Q: The target is a MalK-like OB fold domain-containing protein from Vibrio.

Target sequence: MDEPINIIEATIRACNSKIYVELGNQSWLHIPEHQQDKLKMYIDQPVEFGIRPDFITLAKHNEQLNTIQGKITELHCKDNVQHISFELANSLITSKVRGRMVTSKNIGEYFRFNFDTYFSHIFDLETHSNITI

Starting binder: MSLSRRQKREIIRDLFELFEDLREAVREIFRELRQELQDLLEEEEENGDESDEEFRERIMQILREYREIFHRLIDFYMRQMEDYVEFELSQ

The two are predicted to dock like this:
């Protein structure tokens, strides 16, 4: 509630009868089954991809699904919570993790971030209405 | 592993904070469910041709979808708690 959602420019794509969301840098995210039908009319159209920082985490060693590289640009720590800002193409995205996962020496380095799209939303670019509800 | 008393208290406190994060996320998902059911009701009021069985099936489908979402949400935060503890014990 108190944290802003990440709003990222994206494009809806279709491949092999499945719908994906493409972020900058040609990074494709798998979207969940319950969102598929709601996005059929947006194929090849620009949209806004929304995801809370809670659902972007540092990827585990063998985690591949919905994992994208991003360059850490800022780090804000309060208590044992880190808000990690990273750059993906032209978008600035924030991840929220607990613990000391990174330090200031990691600023400028590339890390793998996992996007849990099960909890993401797609918004109409013009109206900002939530398409996936 | 050799953890100080302070470190143990910090780990437990952080787990409670993750539980609070889960509680907040549950409230947000519930607001989404409420919106879907309200949208369904508005559609039903605009379209009077739907049978009671069709209306009931639409409600059941929404509830099944959200049951899965809630299960996955709980699973997500439980894994975050587990990962956090494993990370702290490896320090």
């Amino acid at each position: 509630m108190d944290e802003p959602i990440n709003i990222i420019e994206a494009t809806i794509r279709a491949c092999n009868s499945k719908i994906y969301v493409e972020l900058g840098n040609q990074s494709w995210l798998h979207i969940p089954e319950h969102q598929q039908d709601k996005l059929k009319m947006y194929i090849d159209q620009p949209v806004e991809f929304g995801i809370r920082p809670d659902f972007i985490t540092l990827a585990k060693h063998n985690e591949q699904l919905n994992t994208i590289q991003g360059k850490i640009t800022e780090l804000h720590c309060k208590d044992n919570v880190q808000h990690i800002s990273f750059e993906l193409a032209n978008s600035l995205i924030t991840s929220k993790v607990r613990g000391r996962m990174v330090t200031s020496k990691n600023i400028g380095e590339y890390f793998r971030f996992n996007f849990d799209t099960y909890f993401s939303h797609i918004f109409d670019l013009e109206t900002h209405s939530n398409i996936t509800i | 592993m050799s953890l100080s008393r302070r470190q143990k208290r910090e780990i437990i406190r952080d787990l409670f904070e993750l539980f609070e994060d889960l509680r907040e996320a549950v409230r947000e998902i519930f607001r989404e469910l409420r919106q879907e059911l309200q949208d369904l009701l508005e559609e039903e009021e605009e379209n009077g041709d739907e049978s009671d069985e069709e209306f009931r099936e639409r409600i059941m489908q929404i509830l099944r979808e959200y049951r899965e979402i809630f299960h996955r949400l709980i699973d997500f935060y439980m894994r975050q708690m587990e990962d956090y503890v494993e990370f702290e014990l490896s320090q």

A: The structures and all effects on binding described here come from computation, not from experiments.

Q: What does L18M+E36A do to the starting binder?

A: It is predicted to be advantageous, and this design becomes the parent. M18 lies against the target's R98, as leucine did. A36 gives up a salt bridge to the target's K38 and most of its contact with I133, while the binder's E17 gains a salt bridge to R98. That new pairing may help, but neither mutation can be credited alone.

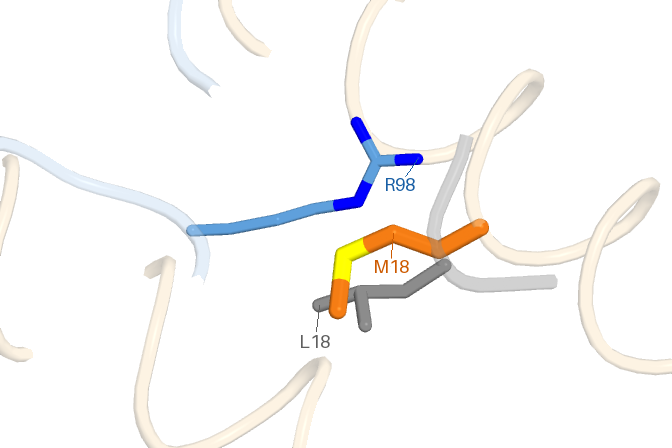
L18M beside the target's R98, with the old side chain gray, the new one orange and target residues blue. The close-ups each come from a single predicted structure, whose polar contacts are dashed; the text counts only contacts that most of the models share.

Q: What about E24K+R72Y?

A: The design ranks lower than the parent. In the first helix, K24 removes a like-charge pairing with the target's D2 but hardly reaches that residue. In the second, Y72 meets the target's Y118 and F119, as arginine did. These contacts don't explain the drop.

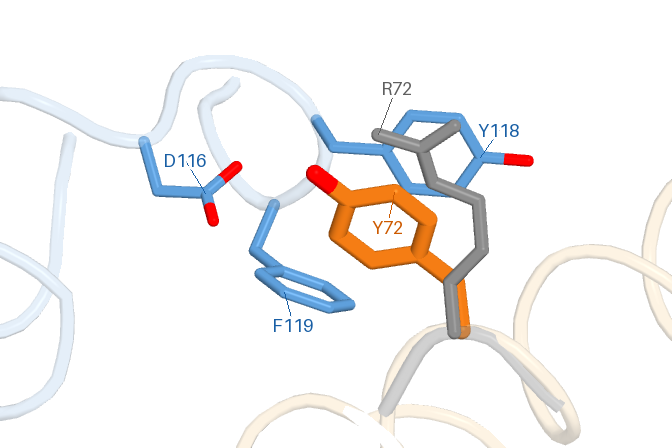
R72Y with the target's D116, Y118 and F119.

Q: And E28Y+I69L?

A: The pair is predicted to be tolerated, with no real gain, so the parent stays. Y28 rests against the target's R52 without glutamate's salt bridge, and L69 reaches the target's F119 as well as Y118. The binder's Y77 loses its hydrogen bond to D54, and its F87 leaves M101. Gains and losses may cancel.

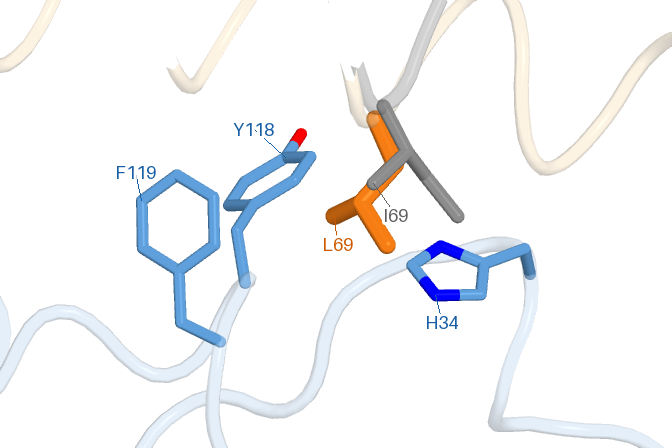
I69L with the target's H34, Y118 and F119.

Q: How does E17D+I69L compare?

A: It ranks about level with the parent and is not kept. The shorter D17 loses the salt bridge to the target's R98, but also the unfavorable closeness to its D79. L69 again adds contact with F119. The E17 bridge therefore looks dispensable here.

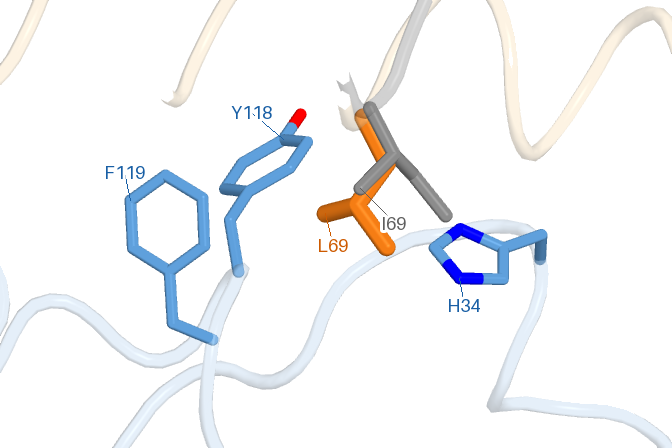
I69L among the target's H34, Y118 and F119.

Q: What happens with Q35K+L73V?

A: Binding is predicted to be weaker. K35 keeps glutamine's contact with the target's I133, and V73 still meets its F55 and F119, though the binder's F87 loses M101. Valine is shorter than leucine and less suited to a helix, so it may fill this aromatic patch less well.

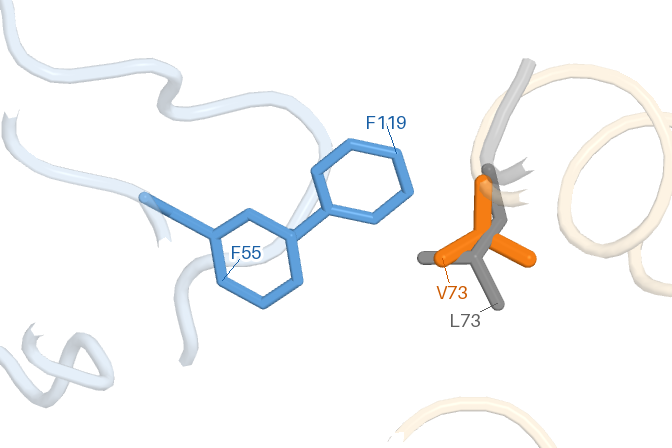
L73V with the target's F55 and F119.

Q: What does E28Q+R72E+Y84R do?

A: It is predicted to be severely damaging. Neutral Q28 cannot keep the salt bridge to the target's R52. E72 stays against Y118 and F119, but brings a negative charge near the target's D116. Y84 had hydrogen-bonded to the target's N80 and covered R98 and G99, whereas R84 finds no lasting partner, perhaps repelled by R98. Any of these could contribute.

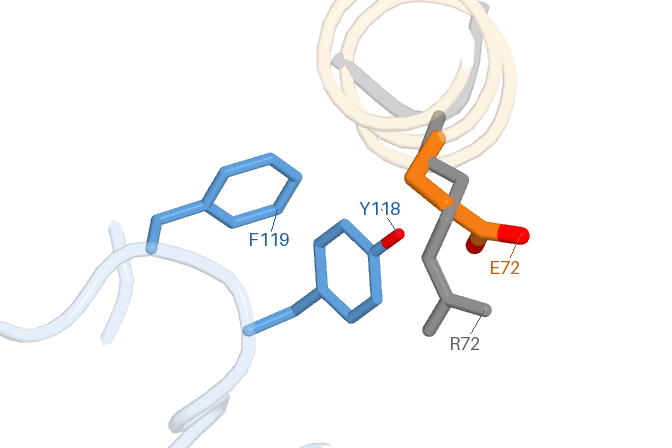
R72E with the target's Y118 and F119.

Q: And E24L+F76S+Y77I?

A: This design ranks far lower, and the prediction cannot place it reliably on the target. In the parent, E24 sits near the target's D2, F76 covers its D54, F55 and F119, and Y77 touches F55 and hydrogen-bonds to D54. Removing both rings plausibly strips out the center of the interface, though there are no dependable new contacts to inspect.

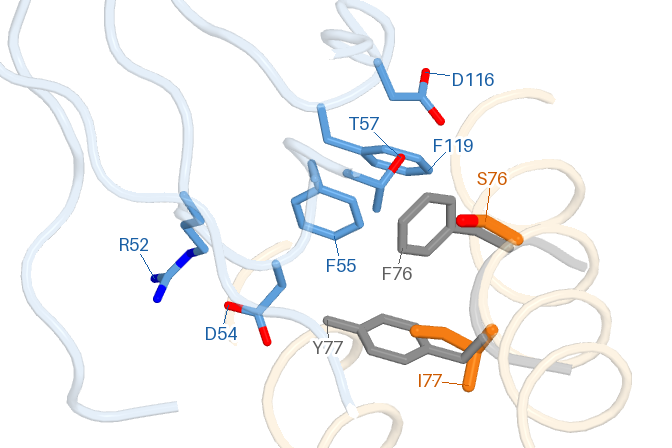
F76S and Y77I with the target's R52, D54, F55, T57, D116 and F119.

Q: What comes of R72M+L73M+F76W?

A: The binder is predicted to bind much more weakly. All three positions keep their target partners, and W76 adds a hydrogen bond to D116. However, the binder shifts, and its E65, I69 and F87 lose the target's H34, Y118 and M101, respectively. The bulkier tryptophan may force that movement, although the methionines could share the blame.

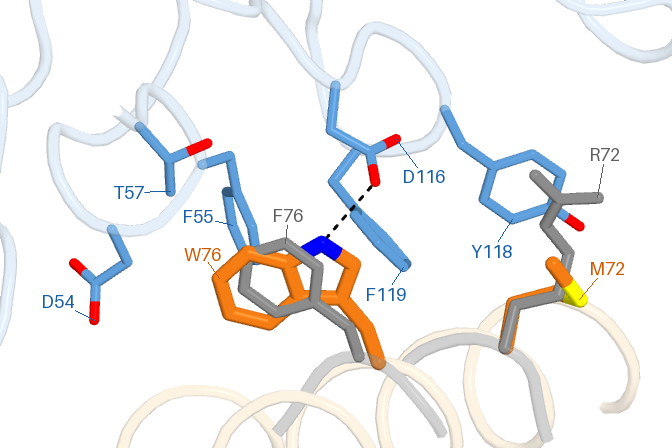
F76W and R72M with the target's D54, F55, T57, D116, Y118 and F119.

Q: How about R13L+E32Q?

A: It ranks below the parent. Position 13 has no persistent contact with the target before or after. Q32 preserves glutamate's hydrogen bond to the target's H121 and its packing against H121 and I133. Both mutations remove a charge, but the contacts leave the result unexplained.

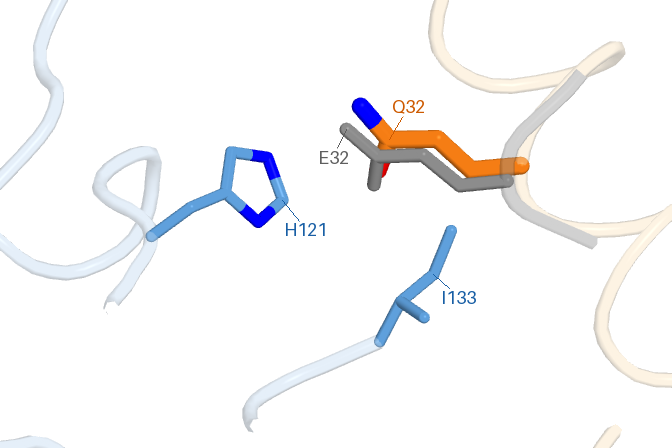
E32Q with the target's H121 and I133.

Q: What is the effect of I69M+Y77K?

A: The predicted damage is large. M69 trades the target's Y118 for H34 and F119. K77 forms a salt bridge to the target's D54 in place of tyrosine's hydrogen bond, but abandons F55, and the binder's F76 loses D54. A charge pair seems a poor substitute for a ring against F55, with the caveat that position 69 also changes.

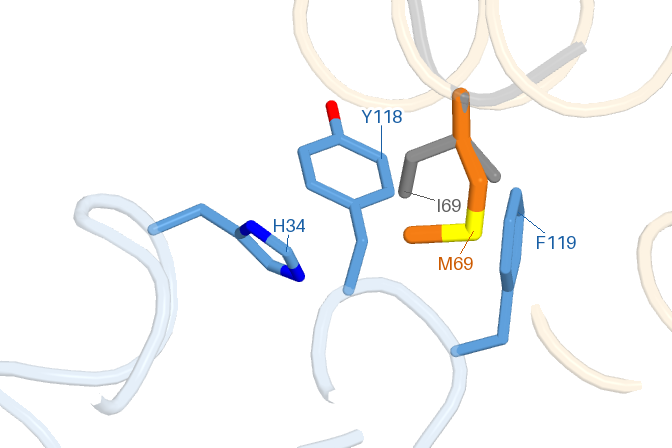
I69M with the target's H34, Y118 and F119.

Q: And D21Y+Y84W?

A: It falls far below the parent in rank. Y21 merely leans on the target's K96, where aspartate formed salt bridges to both K96 and R98. W84 stays against the target's N80, R98 and G99 but loses the hydrogen bond to N80. The binder's D14 picks up a bridge to R98, which apparently cannot make up for these losses.

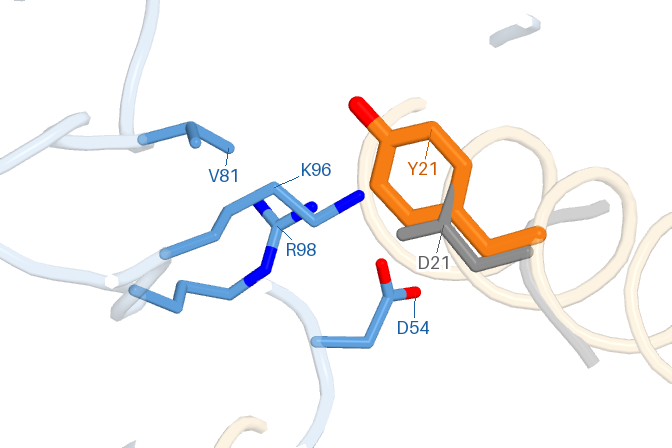
D21Y with the target's D54, V81, K96 and R98.

Q: What does I69T+F87N do?

A: Predicted binding is essentially unchanged, and the parent stays. T69 keeps the target's Y118 and adds F119. N87 gives up phenylalanine's contact with the target loop of G99, R100 and M101. This suggests that the ring near the end of the second helix contributes little, unless T69 compensates.

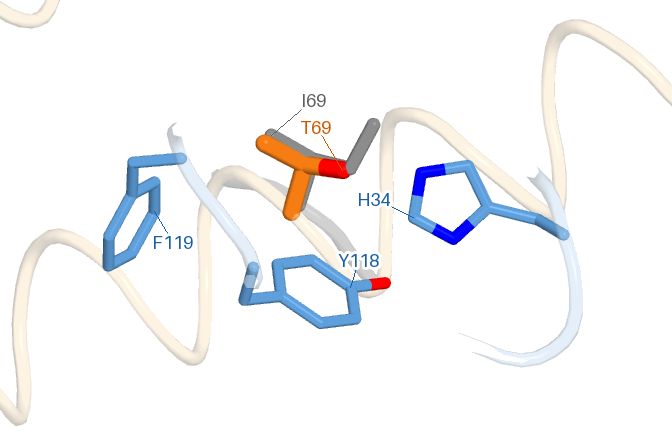
I69T with the target's H34, Y118 and F119.

Q: What about I69M+E88D?

A: This pair is predicted to be damaging. M69 touches the target's H34 and F119 in addition to Y118. D88 loses glutamate's faint contact with the target's N80 and G99, and the binder's F87 slips off M101. Both designs with M69 rank lower, so a long, flexible side chain may fit poorly despite touching more residues.

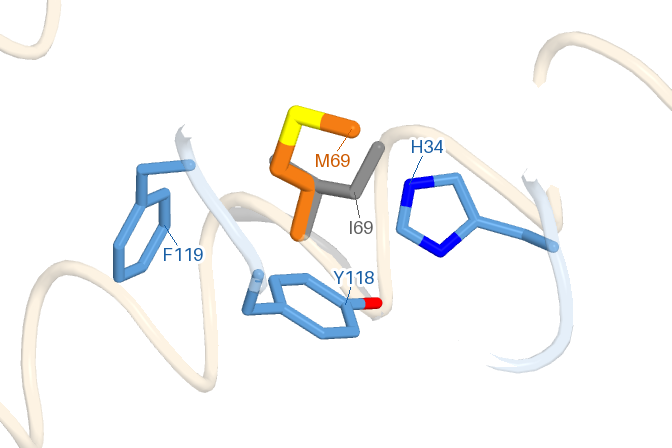
I69M among the target's H34, Y118 and F119.

Q: How does E28Y+Y84F fare?

A: It is predicted to be tolerated, without displacing the parent. Y28 exchanges the salt bridge to the target's R52 for packing against R52 and M1. F84, lacking the hydroxyl, loses the hydrogen bond to the target's N80 and its hold on R98 and G99. The binder's R72 gains a salt bridge to D116, which may offset this. Tyrosine at 84 is evidently not essential in this setting.

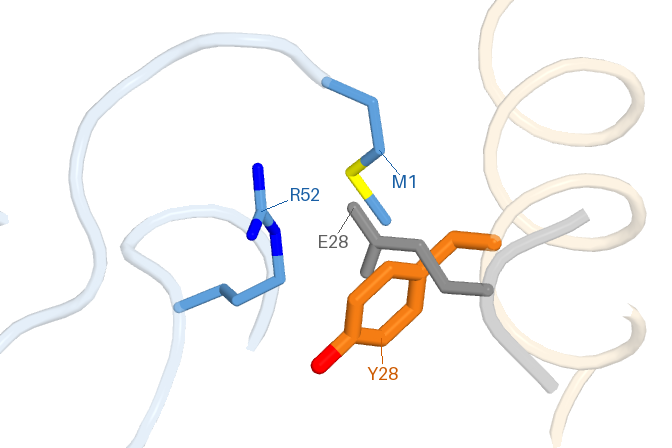
E28Y with the target's M1 and R52.

Q: And E28Y+E65T?

A: The design ranks higher and becomes the new parent. Y28 again lies against the target's M1 and R52, and T65 keeps glutamate's contact with H34. Nearby, the binder's E68 gains a hydrogen bond and packing with Y118 as its I69 moves from Y118 to F119, while its D21 loses the bridge to K96. Earlier designs with E28Y were neutral, which hints at T65 or the combination without proving either.

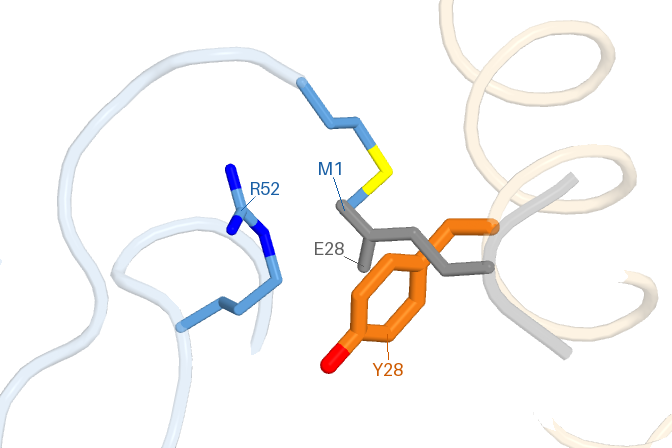
E28Y beside the target's M1 and R52.

Q: What does E24R+A25H+Y77F do?

A: It is predicted to bind more tightly, and all three mutations carry forward. R24 trades a hydrogen bond to the backbone of the target's M1 for a salt bridge to E3, despite coming near the positive K96. H25 reaches the target's D54 and F55, where alanine only grazed M1. F77 keeps a ring against F55, and the tyrosine it replaces was no longer hydrogen-bonding to D54. The binder's D21 also regains K96. Better charge pairing and fuller coverage of F55 are plausible causes.

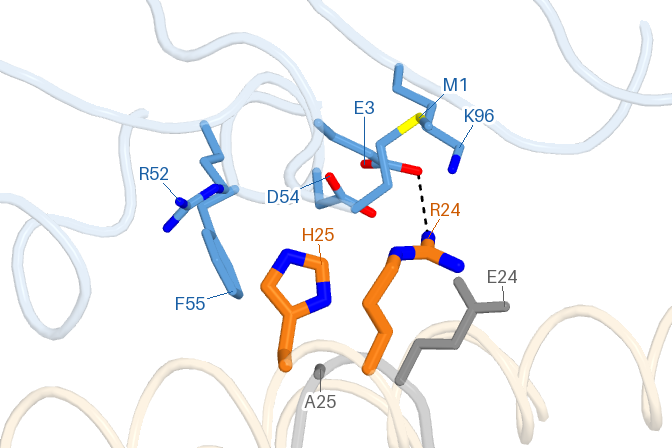
E24R and A25H with the target's M1, E3, R52, D54, F55 and K96.

Q: What about R67A+F87Y?

A: The rank hardly moves, so neither mutation is kept. Position 67 has no stable target partner either way. Y87 keeps the target's M101, loses G99 and adds a hydrogen bond to the backbone of R100. As the design with N87 suggested, this edge of the interface seems to matter little.

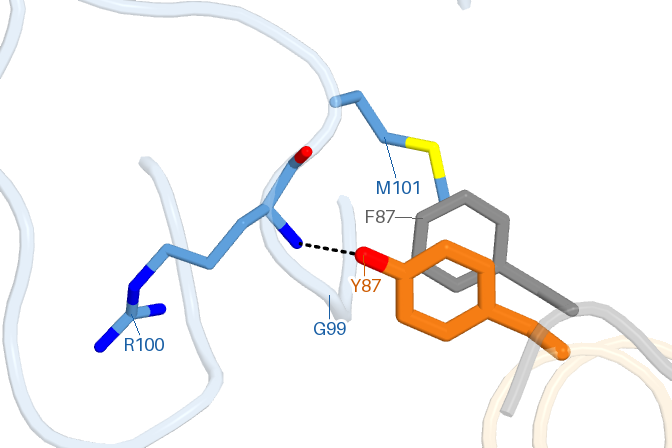
F87Y with the target's G99, R100 and M101.

Q: And E32D+E68M?

A: These are predicted to be tolerated, leaving the parent in place. The shorter D32 retains the hydrogen bond to the target's H121 and contact with I133, though it no longer packs against H121. M68 loses the hydrogen bond to the target's Y118 but lies against both Y118 and H34, perhaps an even exchange.

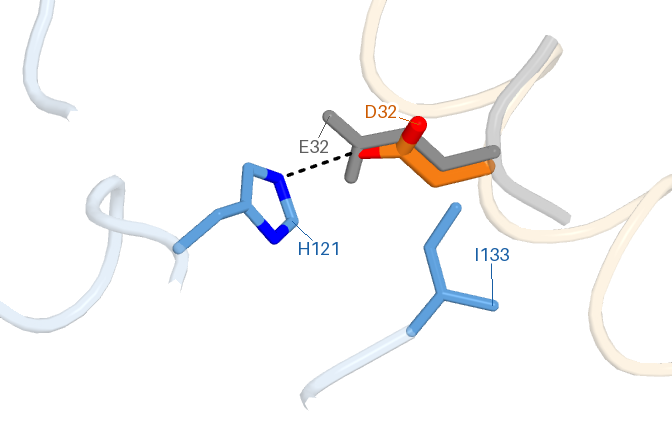
E32D with the target's H121 and I133.

Q: How does M18I+Y66V+F76L turn out?

A: Much weaker binding is predicted. I18 still meets the target's R98, and V66 loses only a glancing contact with I133. L76 keeps the target's F55 and F119 but no longer reaches D54 or D116. The binder's D14 and E32 lose their hydrogen bonds to N80 and H121, although others form elsewhere. Losing the broad ring at 76 is a likely cause, though it is not isolated.

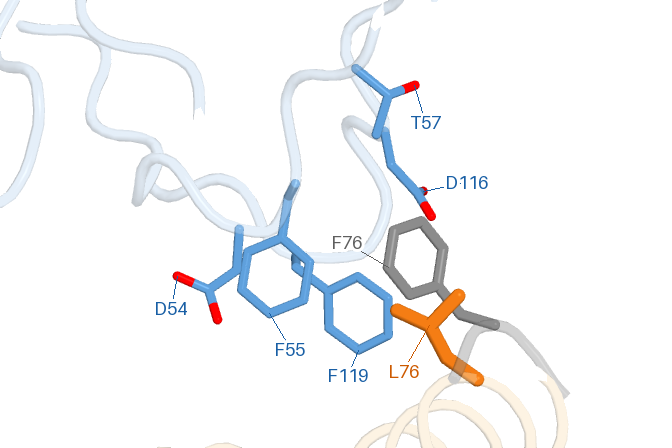
F76L with the target's D54, F55, T57, D116 and F119.

Q: Which design is best overall?

A: The one carrying L18M+E24R+A25H+Y28's parent mutation E28Y+E36A+E65T+Y77F, which ranks far above the start and has a confidently predicted interface.

Its sequence: MSLSRRQKREIIRDLFEMFEDLRRHVRYIFRELRQALQDLLEEEEENGDESDEEFRERIMQILRTYREIFHRLIDFFMRQMEDYVEFELSQ

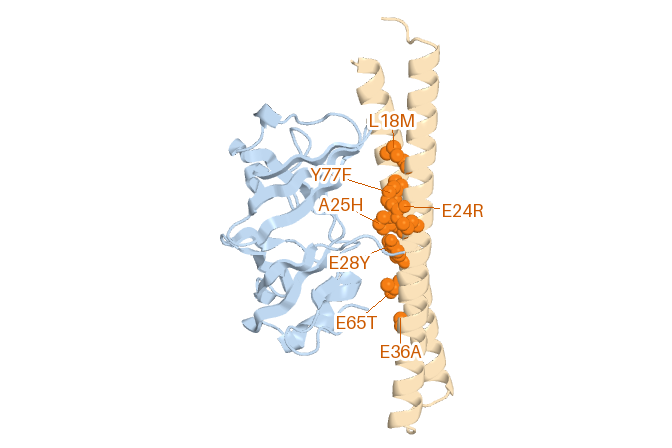
The whole final complex, with the target pale blue, the binder pale orange and side chains that differ from the start as orange spheres.

Q: What does this target want from a binder?

A: The predictions favor a nonpolar center against the target's F55 and F119, supplied by the binder's L73, F76 and an aromatic residue at 77, with H25 alongside. Every design replacing F76, whether with serine, leucine or tryptophan, ranks far lower, though always with other mutations present.

Around that center, they favor matching charges: the binder's D21 facing the target's K96 and R98, and R24 facing E3. The best design also sets Y28 against the target's R52, an acid at 32 against H121, R72 against Y118, and Y84 against N80 and R98.

Binder position 87 looks permissive, and 69 accepts isoleucine, leucine or threonine. The predictions argue against methionine at 69, replacing L73 or R72, giving up the ring at 77, removing the charge at 21, and arginine or tryptophan at 84. Each warning rests on combined mutations, and an added hydrogen bond or salt bridge does not reliably make up for disturbed packing.